Editing a minibinder against a Streptomyces SRPBCC family protein

The target is an SRPBCC family protein from Streptomyces, or possibly one domain of it.

Target sequence: MAQTSDNRIAVESLLDYTALPAPTLIARAEAVFVTVADVDDLGLWLNELGGTVHRTSAGDGLELWTLLTLTPPSRRRGRVPVRVSVPVPAGELVMDYIRAAVAA

Starting binder: MEEEDLDEESKEIVKELEKLMKHFVKRMKKHGGPAINVEVSLIIPQILPNISEERADKIRQIMEEKYKEYLKEV

A model of the two together, with the target as the first chain:
């Protein structure tokens, strides 16, 4: 009970003072999972929190891009893992700062 | 498969995925691209890494029906 609720609260607090897009937000014990509508929105999360981007080939001309990041430190709790995912058509132009964050 | 047959956690997941589906449909209409049910199927394993294959299949099936209904309205 408490870990999932704590994780949700941590990310919801972050969203209250940022303009980060979170069209879906599903909190679990191990991380908060956010899915965004396009790669530029994933870039907003990357700019705010840093982290690394992982790509998984998905077939049918799609890749899944996932940002692995953490909430900022808080007085009450440590940093919460956040995973921000978006399906990206293969060959779509992606801004350089986002591509530079992709893990090898 | 009926949405009310899902457990409460799965119902919440369907509700969140429905919101995302609307964003994917908007992208598809603007740029073309892969079918929305394929995009939803990619997301389910990422947000539900511990979900059983049976539960995931039920969610996919329900989302496919919701997609078909949404397309009738737009």
């Amino acid at each position: 009970m408490a870990q999932t609720s704590d994780n949700r609260i941590a990310v919801e607090s972050l969203l209250d003072y940022t303009a980060l897009p979170a069209p879906t937000l599903i909190a679990r014990a191990e991380a908060v999972f956010v899915t965004v509508a396009d790669v530029d929105d994933l870039g907003l999360w990357l700019n705010e929190l840093g982290g690394t981007v992982h790509r998984t080939s998905a077939g049918d001309g799609l890749e899944l891009w996932t940002l692995l990041t953490l909430t900022p430190p808080s007085r009450r709790r440590g940093r919460v893992p956040v995973r921000v995912s978006v399906p990206v058509p293969a060959g779509e132009l992606v801004m350089d700062y986002i591509r530079a964050a992709v893990a090898a | 498969m009926e949405e009310e047959d899902l457990d409460e956690e799965s119902k919440e997941i369907v509700k969140e995925l429905e919101k995302l589906m609307k964003h994917f449909v908007k992208r598809m209409k603007k740029h073309g691209g892969p079918a929305i049910n394929v995009e939803v199927s990619l997301i389910i394993p990422q947000i539900l890494p511990n979900i059983s294959e049976e539960r995931a299949d039920k969610i996919r099936q329900i989302m496919e029906e919701k997609y078909k209904e949404y397309l009738k309205e737009v």

The structures and binding effects here are all model predictions, so experiments might show something different.

The first design is E16→R, in the binder's first helix, where the glutamate lies against the target's T24 and I26. The mutant's predicted binding is diminished, and the starting binder remains the running best. The model cannot place the variant reliably, so there are no new contacts to read. Arginine is longer and reverses the charge, and either could be a poor match for this site.

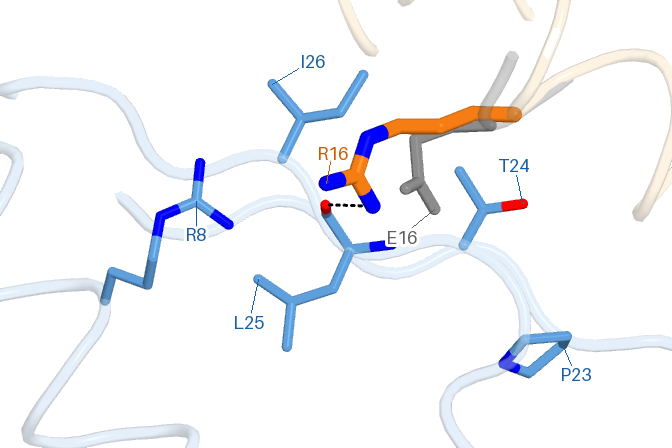
E16→R near the target's R8 and P23 through I26, with the old side chain gray, the new one orange and target residues blue. In every panel, a dashed line is a polar contact in that particular model; a bond that most other predictions lack is treated as absent in the text.

Next is E9→D, earlier in the same helix, where the glutamate forms a salt bridge with the target's R28. Introduced into the binder, it gives an improved predicted affinity and becomes the running best. Aspartate keeps the salt bridge with a side chain one carbon shorter. Having less flexibility to give up on binding may be its advantage.

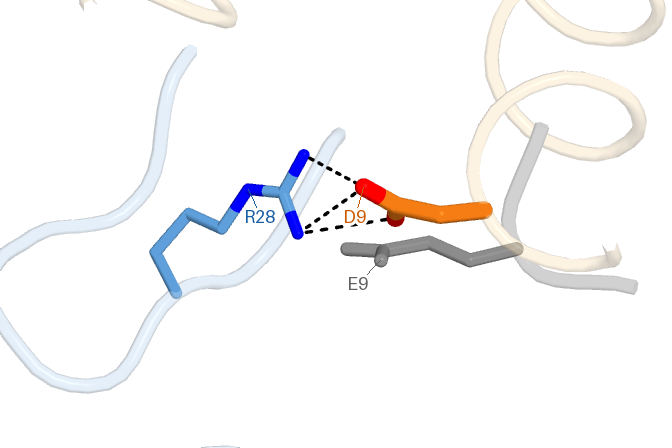
E9→D beside the target's R28.

H23→W + I43→L edits the first and second helices together. The histidine rests against the target's P23 and A37, and the isoleucine against its T35 and P87. Under this pair, the interface is expected to become weaker, so neither edit is kept. No dependable bound structure emerges. Tryptophan may be too bulky, or leucine's different branching may fit less well, but the two effects cannot be separated.

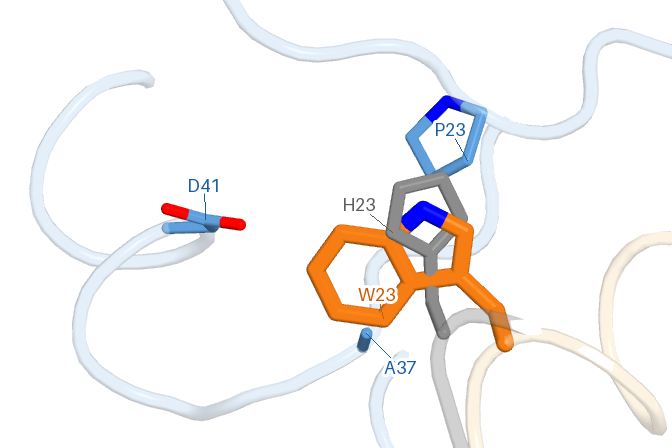
H23→W with the target's P23, A37 and D41.

L20→V + I43→G shrinks two hydrophobic side chains. L20, in the first helix, touches the target's P23, T24, T35 and V36, while I43 meets its T35 and P87. When both edits are applied, modelled contact with the target weakens, and the pair is dropped. The variant's position on the target is uncertain. Glycine is a reasonable suspect, since it removes a whole side chain and tends to destabilize helices, though it is not tested alone.

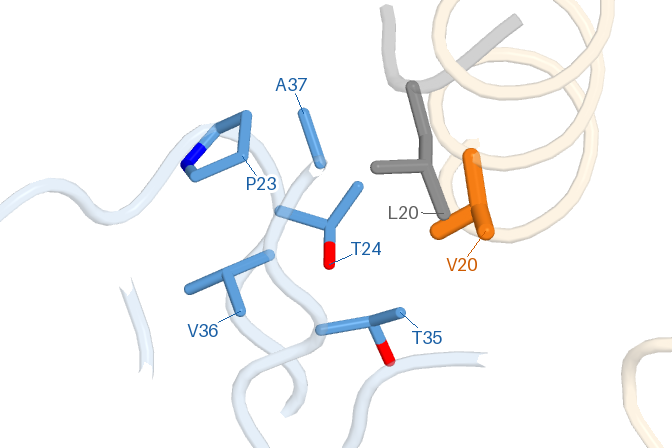
L20→V with the target's P23, T24, T35, V36 and A37.

Then comes E16→Q + H23→W. In the running best, E16 lies along the target's T24 and I26 and hydrogen bonds to the backbone of its L25, and H23 touches its P23 and A37. All told, this variant is predicted to bind more weakly and is set aside. Again there is no trustworthy complex to inspect. Tryptophan at 23 has now appeared in two weaker designs, but with a second edit each time.

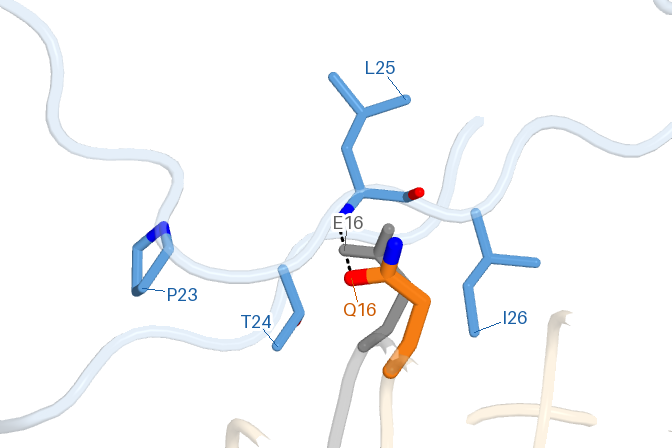
E16→Q with the target's P23, T24, L25 and I26.

Q61→E changes a glutamine in the third helix that has no lasting contact with the target. The mutant's computed binding is essentially preserved, and the running best keeps Q61. The glutamate finds no steady partner either, which probably explains why the added charge matters so little.

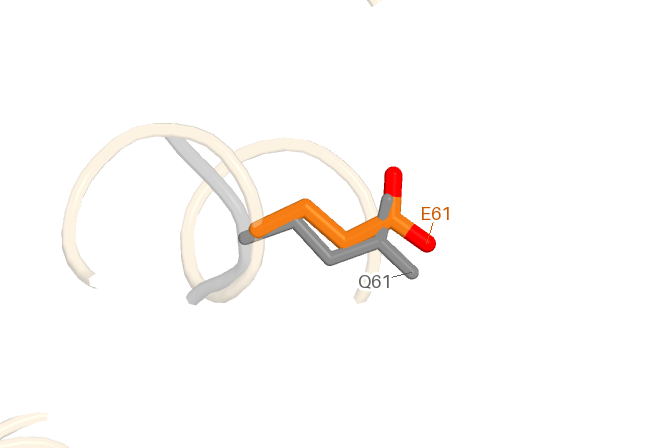
Q61→E, with no target residue near enough to draw.

D9→K replaces the aspartate that pairs with the target's R28. Introduced into the binder, lysine gives a severely compromised predicted affinity, so D9 stays. The model no longer settles on a binding arrangement. The likely cause is electrostatic: glutamate and aspartate can both attract the arginine, whereas lysine would repel it.

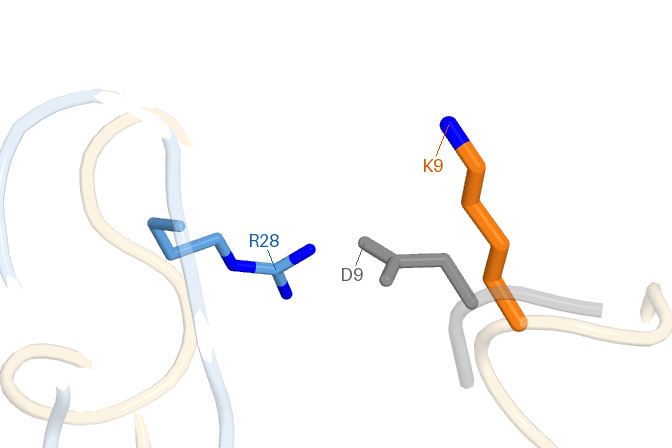
D9→K beside the target's R28.

E16→Q is now tried alone, on the glutamate that touches the target's T24 and I26 and hydrogen bonds to its L25 backbone. Under this edit, the modelled interface becomes weaker, and E16 is retained. The variant cannot be positioned with any assurance. Glutamine has nearly the same shape as glutamate, so together with the arginine result this suggests that the negative charge matters. It also means the earlier E16→Q + H23→W loss need not have come from tryptophan.

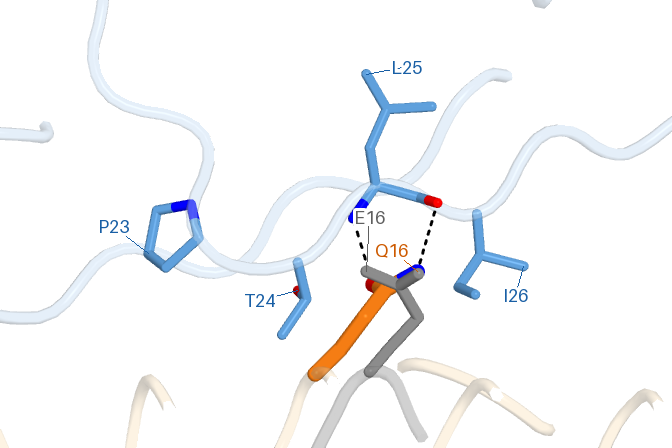
The single edit E16→Q with the target's P23, T24, L25 and I26.

L20→V + L48→Q pairs a helix edit with a loop edit. L20 sits against the target's P23, T24, T35 and V36, and L48 only grazes its R28. When these are applied, contact with the target should strengthen according to the model, and this becomes the running best. V20 keeps T24 and T35, while Q48 still just brushes R28.

Elsewhere, the binder's E12 takes over the R28 salt bridge from D9, and its H31 and P34 reach the target's L62 and D60, respectively. The binder's L42 loses the target's L62, and its I43 loses T35. This looks like a shift in seating that cannot be credited to either edit alone. Valine is evidently acceptable at 20 here, which adds to the suspicion about glycine at 43.

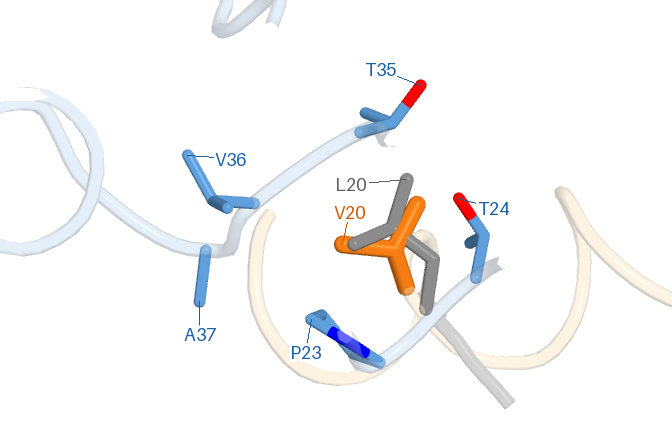
L20→V with the target's P23, T24, T35, V36 and A37.

Q48→A trims the loop glutamine at the fringe of the target's R28. All told, the variant is predicted to bind far more weakly, so Q48 stays. Alanine makes the same marginal contact, so the local picture does not explain the loss. Further away, the new contacts of the binder's E12, H31 and P34 disappear, D9 regains the target's R28, and P34 and E39 meet the target's P89 and P87. Position 48 may influence how the whole binder sits.

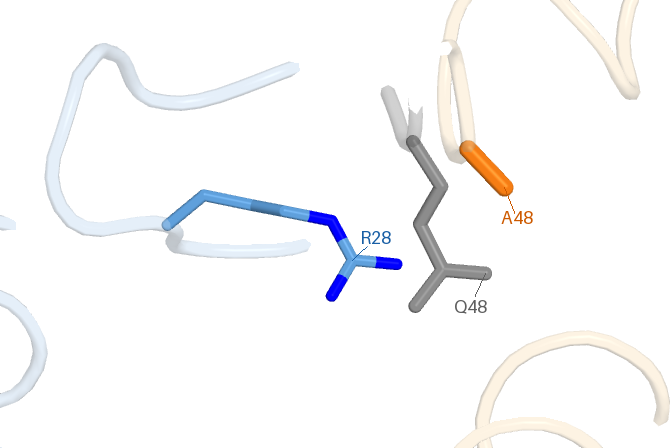
Q48→A beside the target's R28.

D9→W + E12→R replaces two acids in the first helix. D9 is only just in reach of the target's R28 at this stage, while E12 forms salt bridges with its R8 and R28. The mutant's predicted binding is sharply diminished, and both edits are discarded. No convincing complex is found. Removing both acids and putting an arginine opposite two others is plausibly repulsive, though tryptophan's bulk could contribute.

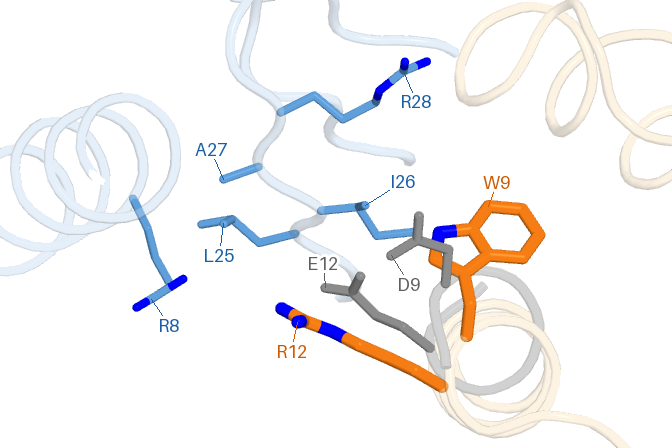
D9→W + E12→R with the target's R8 and L25 through R28.

K29→G edits a loop lysine that makes no regular contact with the target. Introduced into the binder, it gives an improved computed affinity and joins the running best. Glycine does not engage the target either. However, the binder's D9 recovers its R28 salt bridge, and its E39 touches and hydrogen bonds to the target's T35. The binder's V38 loses the target's L62, and its L42 loses T56 and A58. The effect is presumably indirect, with glycine perhaps easing the turn between the helices.

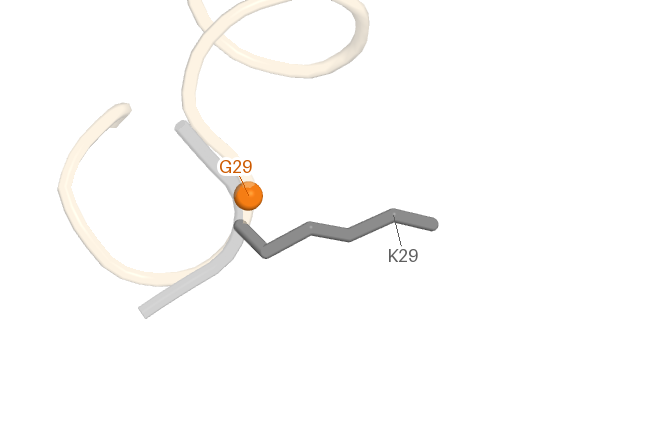
K29→G, with no target residue near enough to draw.

L42→I alters a second-helix leucine that leans on the target's L64. Under this edit, the interface is expected to become much weaker, so L42 is kept. Isoleucine still reaches L64, but the binder's E12 loses the target's I26 and R28, and its H31 loses the target's G61. Branching closer to the backbone may nudge the helix enough to disturb distant contacts.

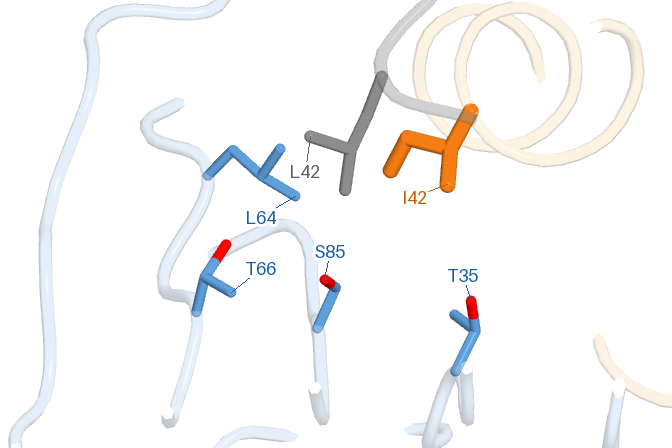
L42→I with the target's T35, L64, T66 and S85.

M28→F + A35→V edits the binder on either side of the turn between its first two helices. M28 touches the target's P89, and A35 its P87. When both are applied, predicted contact with the target strengthens greatly, making this the running best. F28 spans the target's L62 and P89, while V35 has only a glancing contact with L62.

The binder's E16 also trades the target's T24 for L25, V20 trades T35 for A37, P34 gains L62, and H31 loses G61. An aromatic ring filling the hydrophobic space between a leucine and a proline is an appealing explanation, but valine's share is unknown.

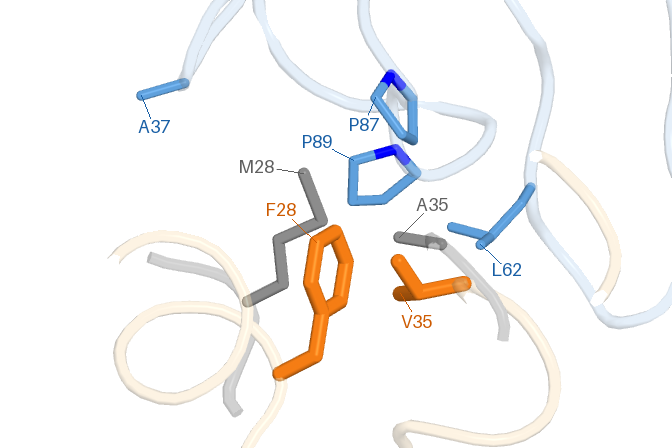
M28→F + A35→V with the target's A37, L62, P87 and P89.

L17→H + H23→L exchanges residue types along the first helix, where L17 touches the target's T35 and H23 its A37. All told, the variant is predicted to bind about the same, and the running best is unchanged. H17 adds the target's T24, and L23 adds its P23. Meanwhile the binder's D9 loses its salt bridge, F24 loses the target's T35, and R27 loses its D38, so gains and losses may cancel.

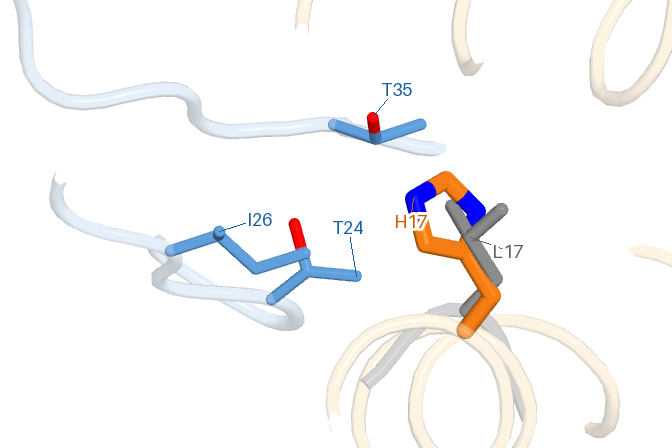
L17→H with the target's T24, I26 and T35.

E12→S + N37→L edits the glutamate that bridges to the target's R28 and a second-helix asparagine that skims its A58. The mutant's predicted binding is greatly diminished, and neither edit is adopted. The model offers no reliable placement. Serine cannot make the salt bridge, which is a likely cause, although leucine's effect is not isolated.

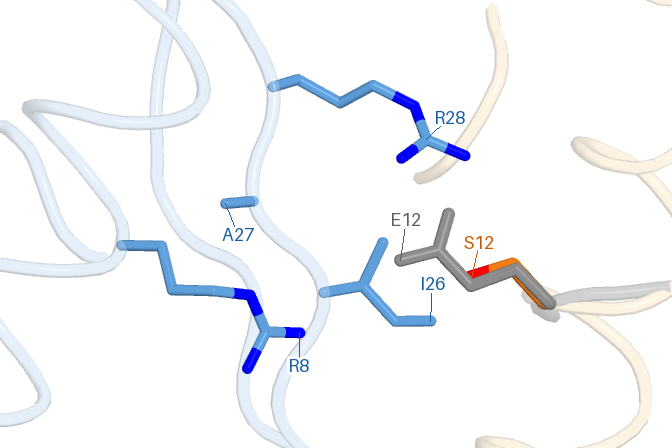
E12→S, overlaid on the earlier design's pose, with the target's R8, I26, A27 and R28.

The overall best carries E9→D, L20→V, M28→F, K29→G, A35→V and L48→Q. It is predicted to bind far better than the starting binder, and the model is confident of its interface.

Final binder: MEEEDLDEDSKEIVKELEKVMKHFVKRFGKHGGPVINVEVSLIIPQIQPNISEERADKIRQIMEEKYKEYLKEV

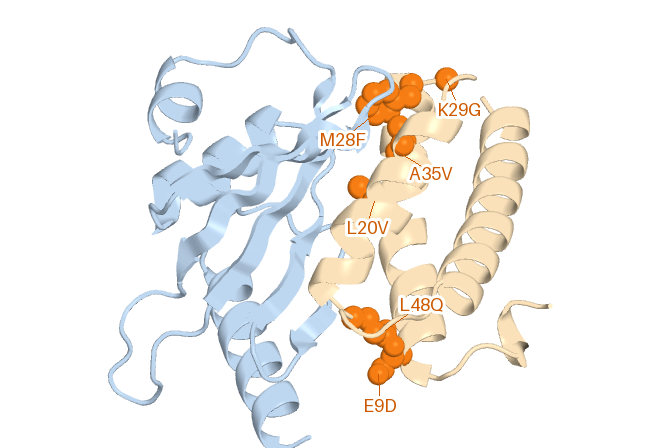
The final complex, with the target pale blue, the binder pale orange and the side chains that differ from the start as orange spheres.

The predictions favor an acidic stretch on the binder's first helix, with D9 and E12 pairing with the target's R28 and E16 hydrogen bonding to its L25 backbone. Further along, they favor mostly hydrophobic coverage: V20 against the target's P23, T24 and A37, F24 against its T35, A37 and P87, and F28 against its L62 and P89. The binder's R27 adds hydrogen bonds to the backbone of the target's A37 and P87, though neither R27 nor F24 was varied.

On the second helix, the favored design uses aliphatic side chains. V38, L42 and I43 surround the target's L64, and I47 meets its I26, R28 and F33. In the loops, the predictions prefer glycine at 29 and glutamine at 48, apparently for indirect reasons.

They argue against positive charge at binder positions 9, 12 and 16, glutamine at 16, isoleucine at 42 and alanine at 48. Tryptophan at 23, replacements for I43 and serine at 12 also warrant caution, although those appear only alongside other edits.